# Fitting a minibinder to a Patescibacteria ferredoxin

The surface covered on this ferredoxin, a protein from the Patescibacteria group, centres on a short helix with exposed hydrophobic side chains. Around it lie cysteine-containing loops, a strand bearing a phenylalanine, and a second, more polar helix. A 93-residue minibinder lies across them.

The target's sequence: MAKSKVITGETVELKIEIDQETCIGCGTCSVIAPDSFELDKNFKSCLKSPIKDNKKTILEAAQSCAVDAIKVIDNRSGKQLWPES

The starting binder's sequence: SREEKQAIFANLFLKFNKEAREAVKNPKVDVDALKKKVRKQVKKDFKGPNADEVADAFVDNIDAQVEAYRKGKKSAGKAGKAFVDFMKSVMDQ

Backbone model:
């Protein structure tokens, strides 16, 4: 069983972090970005390998999370794109 | 197309994102009023043969989020999985 509370993954443009402790498993991220997100066996958001959705779609998926379990960071600048800080 | 449906659904989620966040966290929010608004907008924006079922799925997802958060559940569980499975089936039609 996975014991990690934070799932991480990268695309060329983005670093993505999922706080599975915070995640409520609503599935909206997997509907919006189905080539990047899925629900795991514990009904928590996790990342597909490879992550295939584009930057806009991944950001929209993260924004859909009512509890802000998904963080998106610009790989080039290191700036957190979502949640806004 | 699948890409078009994906864009419609993303737009719907984001259109109601602020209200959904408030509904999840604030028990004073009229969730029934929000569900009515969402159902109407889904039927307006999505013109597939499953429009009623898609609207039901969006509304049920709001209920699942509210329940999971307010009751301190670790996850919406099977309700979240059922939502994903159904919506992906609609996108693949």
């Amino acid at each position: 069983m996975a014991k990690s509370k934070v799932i991480t993954g990268e695309t060329v443009e983005l670093k993505i972090e999922i706080d599975q402790e915070t995640c409520i498993g609503c599935g909206t991220c997997s509907v919006i970005a189905p080539d990047s997100f899925e629900l795991d066996k514990n009904f928590k958001s996790c990342l597909k390998s490879p992550i295939k959705d584009n930057k806009k779609t991944i950001l929209e998926a993260a924004q859909s999370c009512a509890v802000d379990a998904i963080k998106v960071i610009d790989n080039r600048s290191g700036k957190q794109l979502w949640p806004e800080s | 197309s699948r890409e078009e449906k994906q864009a419609i659904f993303a737009n719907l989620f984001l259109k109601f994102n602020k209200e959904a966040r408030e509904a999840v966290k604030n028990p004073k929010v009229d969730v029934d009023a929000l569900k009515k608004k969402v159902r109407k907008q889904v039927k307006k924006d999505f013109k597939g043969p499953n429009a009623d079922e898609v609207a039901d799925a969006f509304v049920d997802n709001i209920d699942a989020q509210v329940e999971a958060y307010r009751k301190g559940k670790k996850s919406a569980g099977k309700a979240g999985k059922a939502f994903v499975d159904f919506m992906k089936s609609v996108m693949d039609q």

All structures and binding changes here are a computer model's predictions for each variant, not measurements. Each design is built on and compared with the best one so far, called the reference. Changes are always to the binder.

## The binder's loop and first helix

Can Ser75→Thr go in without a loss of binding? Yes, predicted binding holds steady. In the binder's loop, Ser75 rests against the target's Phe43 and hydrogen-bonds to its backbone. Threonine keeps the hydroxyl and both contacts, and adds a hydrogen bond to the backbone of the target's Ile24. That bond brings no evident gain, and the starting binder remains the reference.

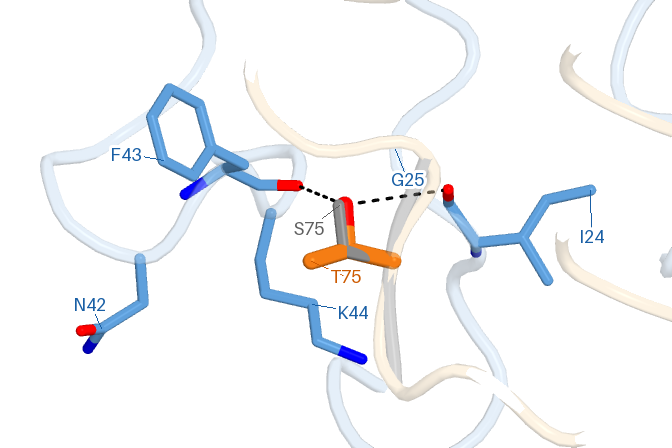
Ser75→Thr near the target's Ile24, Phe43 and Lys44, with the old side chain in gray, the new one in orange and target residues in blue. These views use one predicted model apiece and draw its polar contacts as dashes; the text counts only contacts that most of the models share.

Is the combined effect of Phe13→Ile, Asn17→Arg and Lys81→Gln on affinity positive, negative or null? The predicted effect is positive. In the first helix, Ile13 covers the same target residues as phenylalanine did: Thr28, Val31 and Ile32. Arg17 keeps asparagine's hydrogen bond to the backbone of the target's Gln63, and its longer, charged side chain also packs against Gln63 and Trp82 and forms a salt bridge with Asp68. In the fourth helix, Gln81 touches the target's Leu39 as well as Phe43. Any of the three could contribute, and all are carried into the new reference.

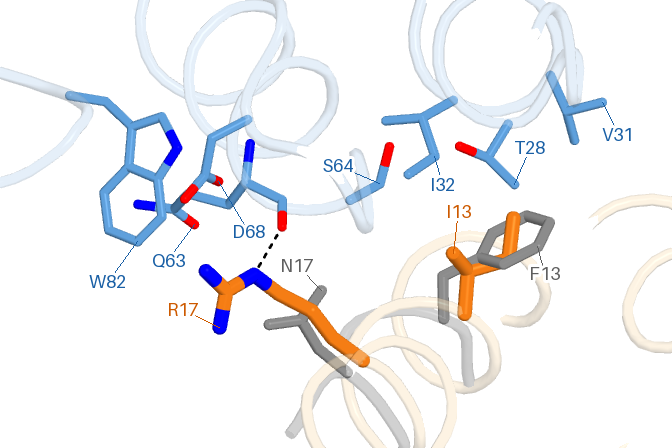
Phe13→Ile and Asn17→Arg with the target's Thr28, Val31, Ile32, Gln63, Asp68 and Trp82.

Is it true that Ile13→Leu changes binding very little? It is, according to the prediction. Leucine has the same size as isoleucine but branches farther from the backbone, and it meets the same Thr28, Val31 and Ile32 on the target. This patch seems to accept either shape. The reference keeps isoleucine.

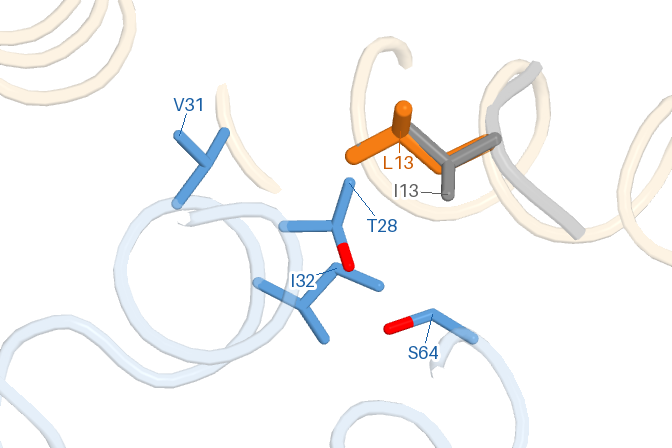
Ile13→Leu beside the target's Thr28, Val31 and Ile32.

## Around the target's loops and strand

How does predicted affinity respond to Asn61→Asp, Lys78→Gly and Phe83→Met together? It falls sharply. In the third helix, Asn61 hydrogen-bonds to the backbone of the target's Cys26, whereas aspartate, which lacks the amide donor, merely rests against it. In the fourth helix, Gly78 has no side chain to lay on the target's Phe43 and hardly reaches it. Met83 trades the target's Val31 for Gly27, and the binder's Ser75 also loses its hydrogen bond. With several plausible causes, no single change can be blamed, and none is kept.

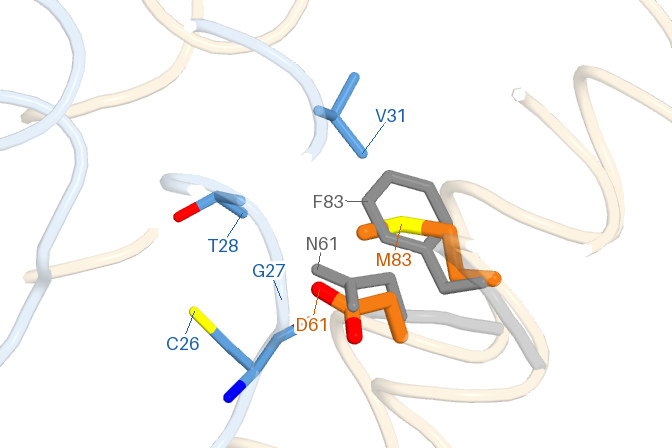
Phe83→Met and Asn61→Asp near the target's Cys26, Gly27, Thr28 and Val31.

With Leu14→Phe, Arg17→Tyr and Lys74→Leu, would the complex be more or less stable? It is predicted to be less stable. Phe14, in the first helix, retains the target's Glu60 and Gln63 but loses Ser64. Tyr17 only leans on Gln63, giving up the hydrogen bond, the Trp82 contact and the Asp68 salt bridge. In the loop, Leu74 preserves the backbone hydrogen bond to the target's Lys44. The losses at position 17 are a plausible cause, though this design cannot isolate them. The reference stands.

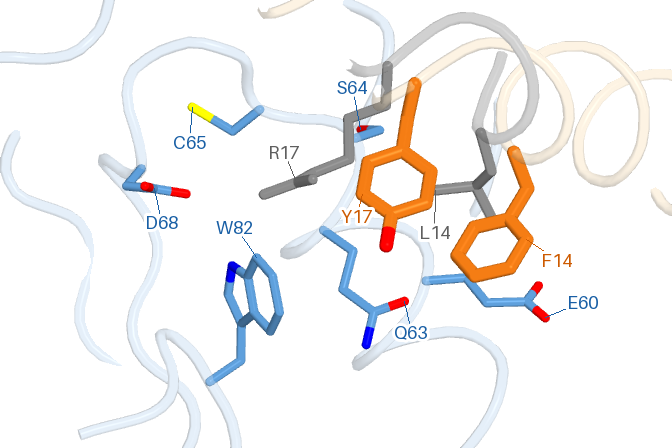
Leu14→Phe and Arg17→Tyr with the target's Glu60, Gln63, Ser64, Asp68 and Trp82.

What does Lys74→Gln do to binding? Nothing notable, as modelled. This loop residue bonds to the target's Lys44 through its own backbone, which glutamine does equally well. That probably explains why the side chain's charge matters little. Lysine stays.

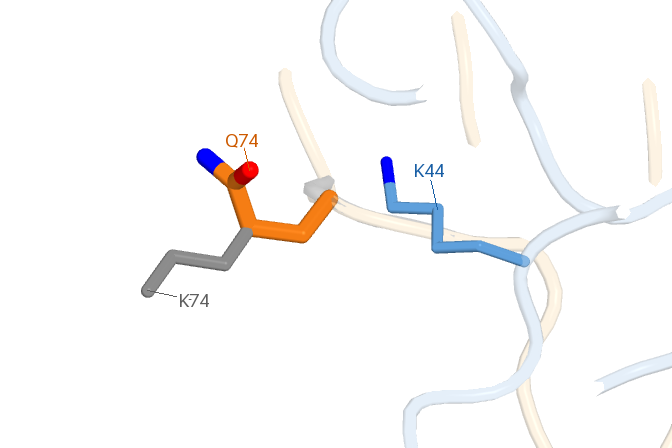
Lys74→Gln beside the target's Lys44.

Can Leu14→Tyr, Arg21→Leu and Ser75→Leu go in without a loss of binding? No, predicted binding drops steeply. Tyr14 keeps only Gln63 among its target partners. Farther along the first helix, Leu21 touches the target's Ala66 but cannot replace arginine's salt bridge to Asp68. Leu75 has no hydroxyl for the Phe43 backbone and settles against Ile24 and Lys44 instead. The binder's Lys74 and Lys88 lose hydrogen bonds too. Hydrophobic contact seems a poor substitute for these polar links, although the three effects cannot be separated. The reference is unchanged.

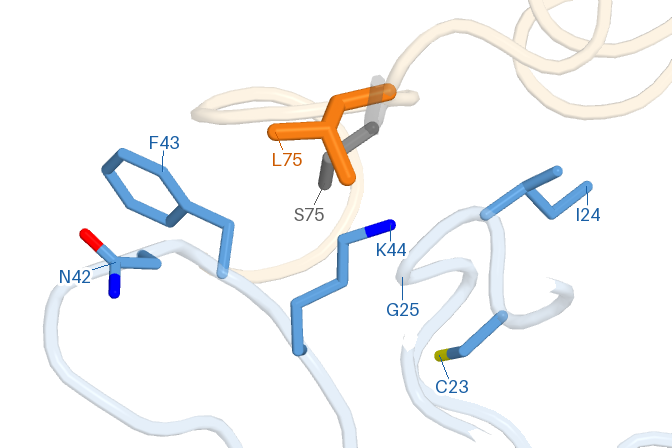
Ser75→Leu near the target's Ile24, Phe43 and Lys44.

## Along the target's central helix

Is the effect of Phe83→Tyr on affinity positive, negative or null? It is computed to be positive. The ring still lies on the target's Thr28 and Val31, and now reaches Gly27 as well. Glycine leaves the neighbouring backbone exposed, so the slightly longer tyrosine may fit this surface more closely. No hydrogen bond to the target appears for its hydroxyl. Tyr83 joins the reference.

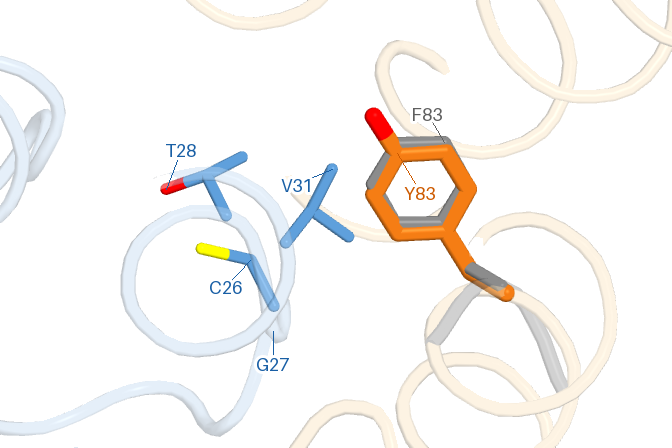
Phe83→Tyr against the target's Gly27, Thr28 and Val31.

Is it true that Ile13→Phe changes binding very little? No, predicted binding deteriorates. The restored ring touches the target's Thr28, Val31 and Ile32 and extends to Ser64. Meanwhile, the binder's Leu14 loses Ser64, Arg21 loses Ala66 and Tyr83 loses Gly27. The bulkier side chain appears to unsettle its neighbours, which suggests that isoleucine contributed to the earlier three-change gain. Ile13 stays.

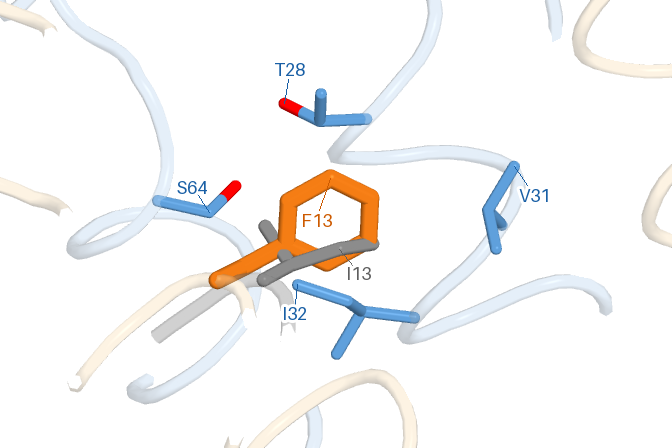
Ile13→Phe with the target's Thr28, Val31, Ile32 and Ser64.

How does predicted affinity respond to Lys88→Pro? It falls. Lys88, in the fourth helix, hydrogen-bonds to the target's Ser30 and packs against Pro34, though it sits near the like-charged Lys48. Proline removes that possible repulsion but makes no lasting contact with the target. Lacking a backbone NH, it may also disturb the helix. The reference keeps lysine.

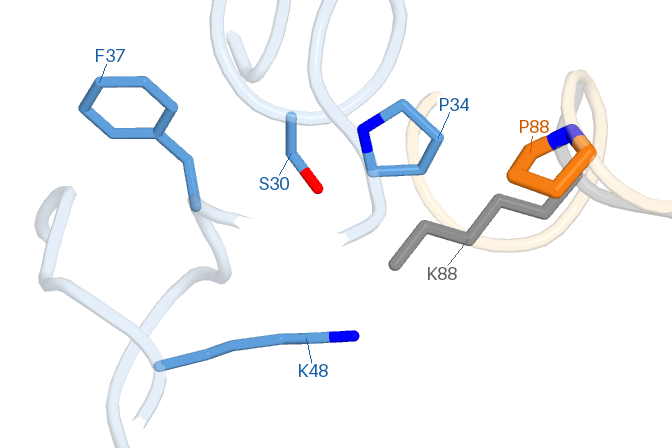
Lys88→Pro near the target's Ser30, Pro34 and Lys48.

With Gln6→His, would the complex be more or less stable? More stable, the model predicts. Early in the first helix, Gln6 hydrogen-bonds to the backbone of the target's Ile32 and touches Pro34. Histidine does both and also packs against Ile32, so a flat ring that can donate a hydrogen bond seems well suited to this spot. The binder's Leu14 shifts from Gln63 to Ile32, and its Val24 gains contact with Ala66. His6 enters the reference.

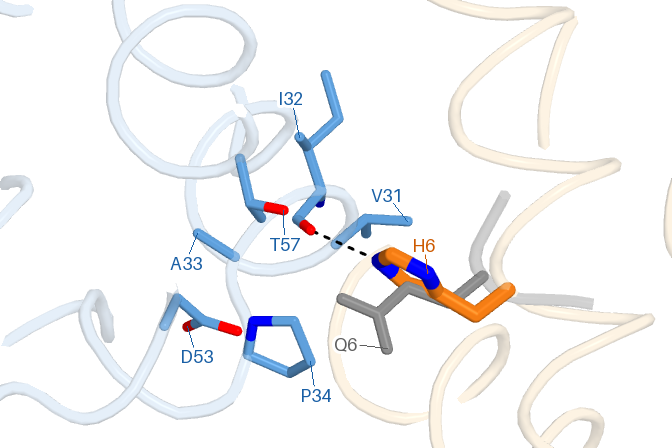
Gln6→His beside the target's Ile32 and Pro34.

What does Ile13→Tyr do to binding? It greatly weakens predicted binding. Tyrosine keeps the target's Thr28 and Ile32 and reaches Ser64, but loses Val31. The binder's Ala10 and Leu14 both lose Ile32, and Arg21 loses its hydrogen bond to the Cys65 backbone. As with phenylalanine, the ring is probably too large, and it also brings a polar hydroxyl to a mostly hydrophobic patch. Isoleucine remains.

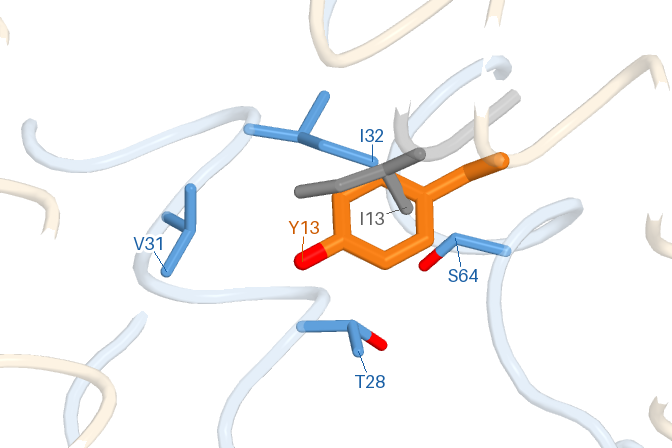
Ile13→Tyr with the target's Thr28, Val31, Ile32 and Ser64.

## The flanks of the central helix

Can Ala10→Val, Ser75→Thr and Ala76→Met go in without a loss of binding? Yes, binding is expected to stay level. Val10, in the first helix, touches the target's Ile32 as alanine does, while the binder's His6 and Leu14 stop packing on it. In the loop, Thr75 again adds a hydrogen bond to Ile24. Met76 retains the backbone pairing with Ile24 and reaches the target's Cys26. Gains and losses may cancel, and the reference stays as it is.

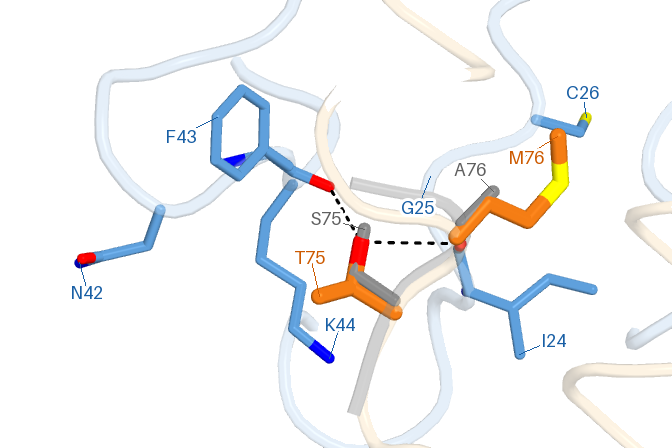
Ser75→Thr and Ala76→Met near the target's Ile24, Cys26 and Phe43.

Is the effect of Gln65→Glu on affinity positive, negative or null? The prediction is negative. Both side chains pack from the binder's third helix against the target's Ile24 and Cys26, so the contacts do not explain the drop. One possibility is the cost of partly burying a charge against uncharged residues. Glutamine is retained.

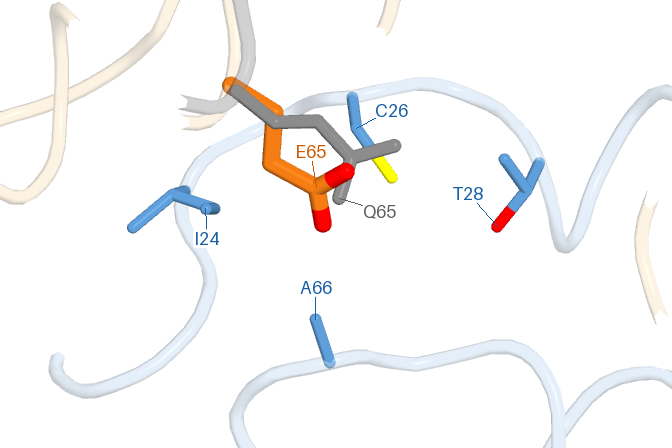
Gln65→Glu beside the target's Ile24 and Cys26.

Is it true that Lys78→Glu changes binding very little? No, modelled binding gets weaker. Glutamate still touches the target's Phe43, so again the contacts give no clear reason. Lysine's longer hydrocarbon stretch and positive charge may suit the aromatic ring better than a carboxylate does. Lys78 stays.

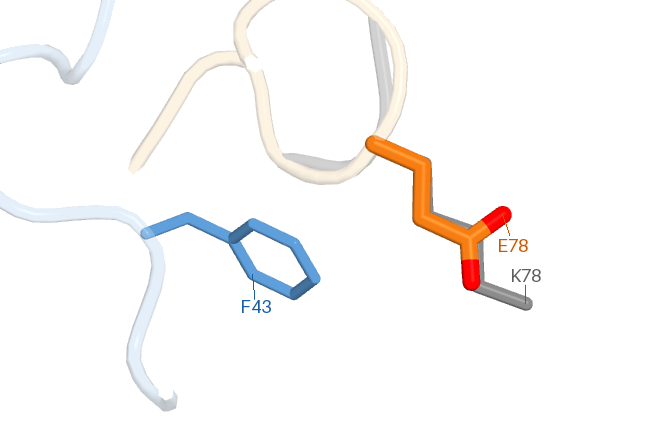
Lys78→Glu beside the target's Phe43.

How does predicted affinity respond to Leu14→Trp? It holds steady. Tryptophan keeps the target's Glu60 and exchanges Ile32 for Gln63, while the binder's Arg17 moves from Gln63 to Ser64. Position 14 apparently has room for a large ring, which cautions against blaming size there for the drops in the designs carrying Phe14 or Tyr14. The reference keeps leucine.

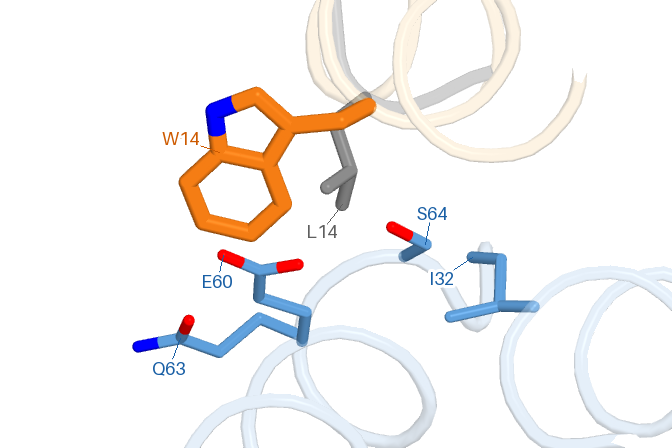
Leu14→Trp with the target's Ile32, Glu60 and Gln63.

## What this ferredoxin wants from a binder

The best design carries Gln6→His, Phe13→Ile, Asn17→Arg, Lys81→Gln and Phe83→Tyr. Its interface is modelled with confidence, and its predicted binding is far better than that of the starting binder.

Its sequence: SREEKHAIFANLILKFRKEAREAVKNPKVDVDALKKKVRKQVKKDFKGPNADEVADAFVDNIDAQVEAYRKGKKSAGKAGQAYVDFMKSVMDQ

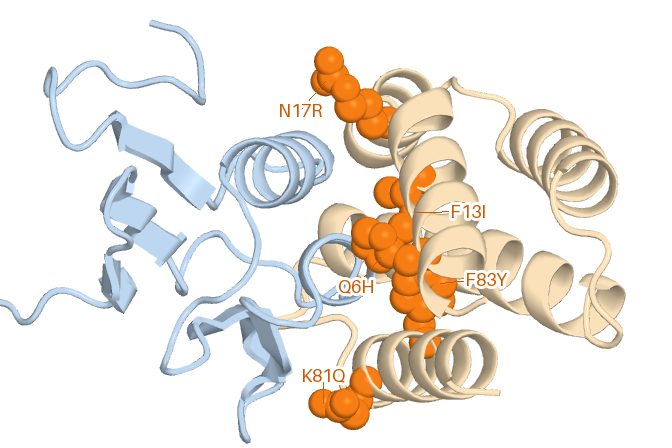
The final complex, with the target in pale blue, the binder in pale orange and side chains that differ from the start as orange spheres.

The predictions favor a close fit over the target's Gly27, Thr28, Val31 and Ile32. That means isoleucine or leucine at binder position 13, tyrosine at 83, and histidine at 6 to combine packing with a backbone hydrogen bond. Ala10, Val84 and Met87 complete this cover.

Around that core, they favor keeping polar links to the target: Asn61 to the Cys26 backbone, serine or threonine at 75 to the Phe43 backbone, and Arg21 to Cys65 and Asp68. These were removed only alongside other changes, so their individual worth is uncertain. Arg17 and Gln81 likewise arrived in a group, and Arg17 only packs against Gln63 in the final model. Positions 74 and 76 hydrogen-bond through their backbones and seem to allow other side chains, while position 14 accepts leucine or tryptophan.

The predictions disfavor aromatic rings at binder position 13, proline at 88, and glutamate in place of Gln65 or Lys78, where the target presents uncharged, hydrophobic surfaces.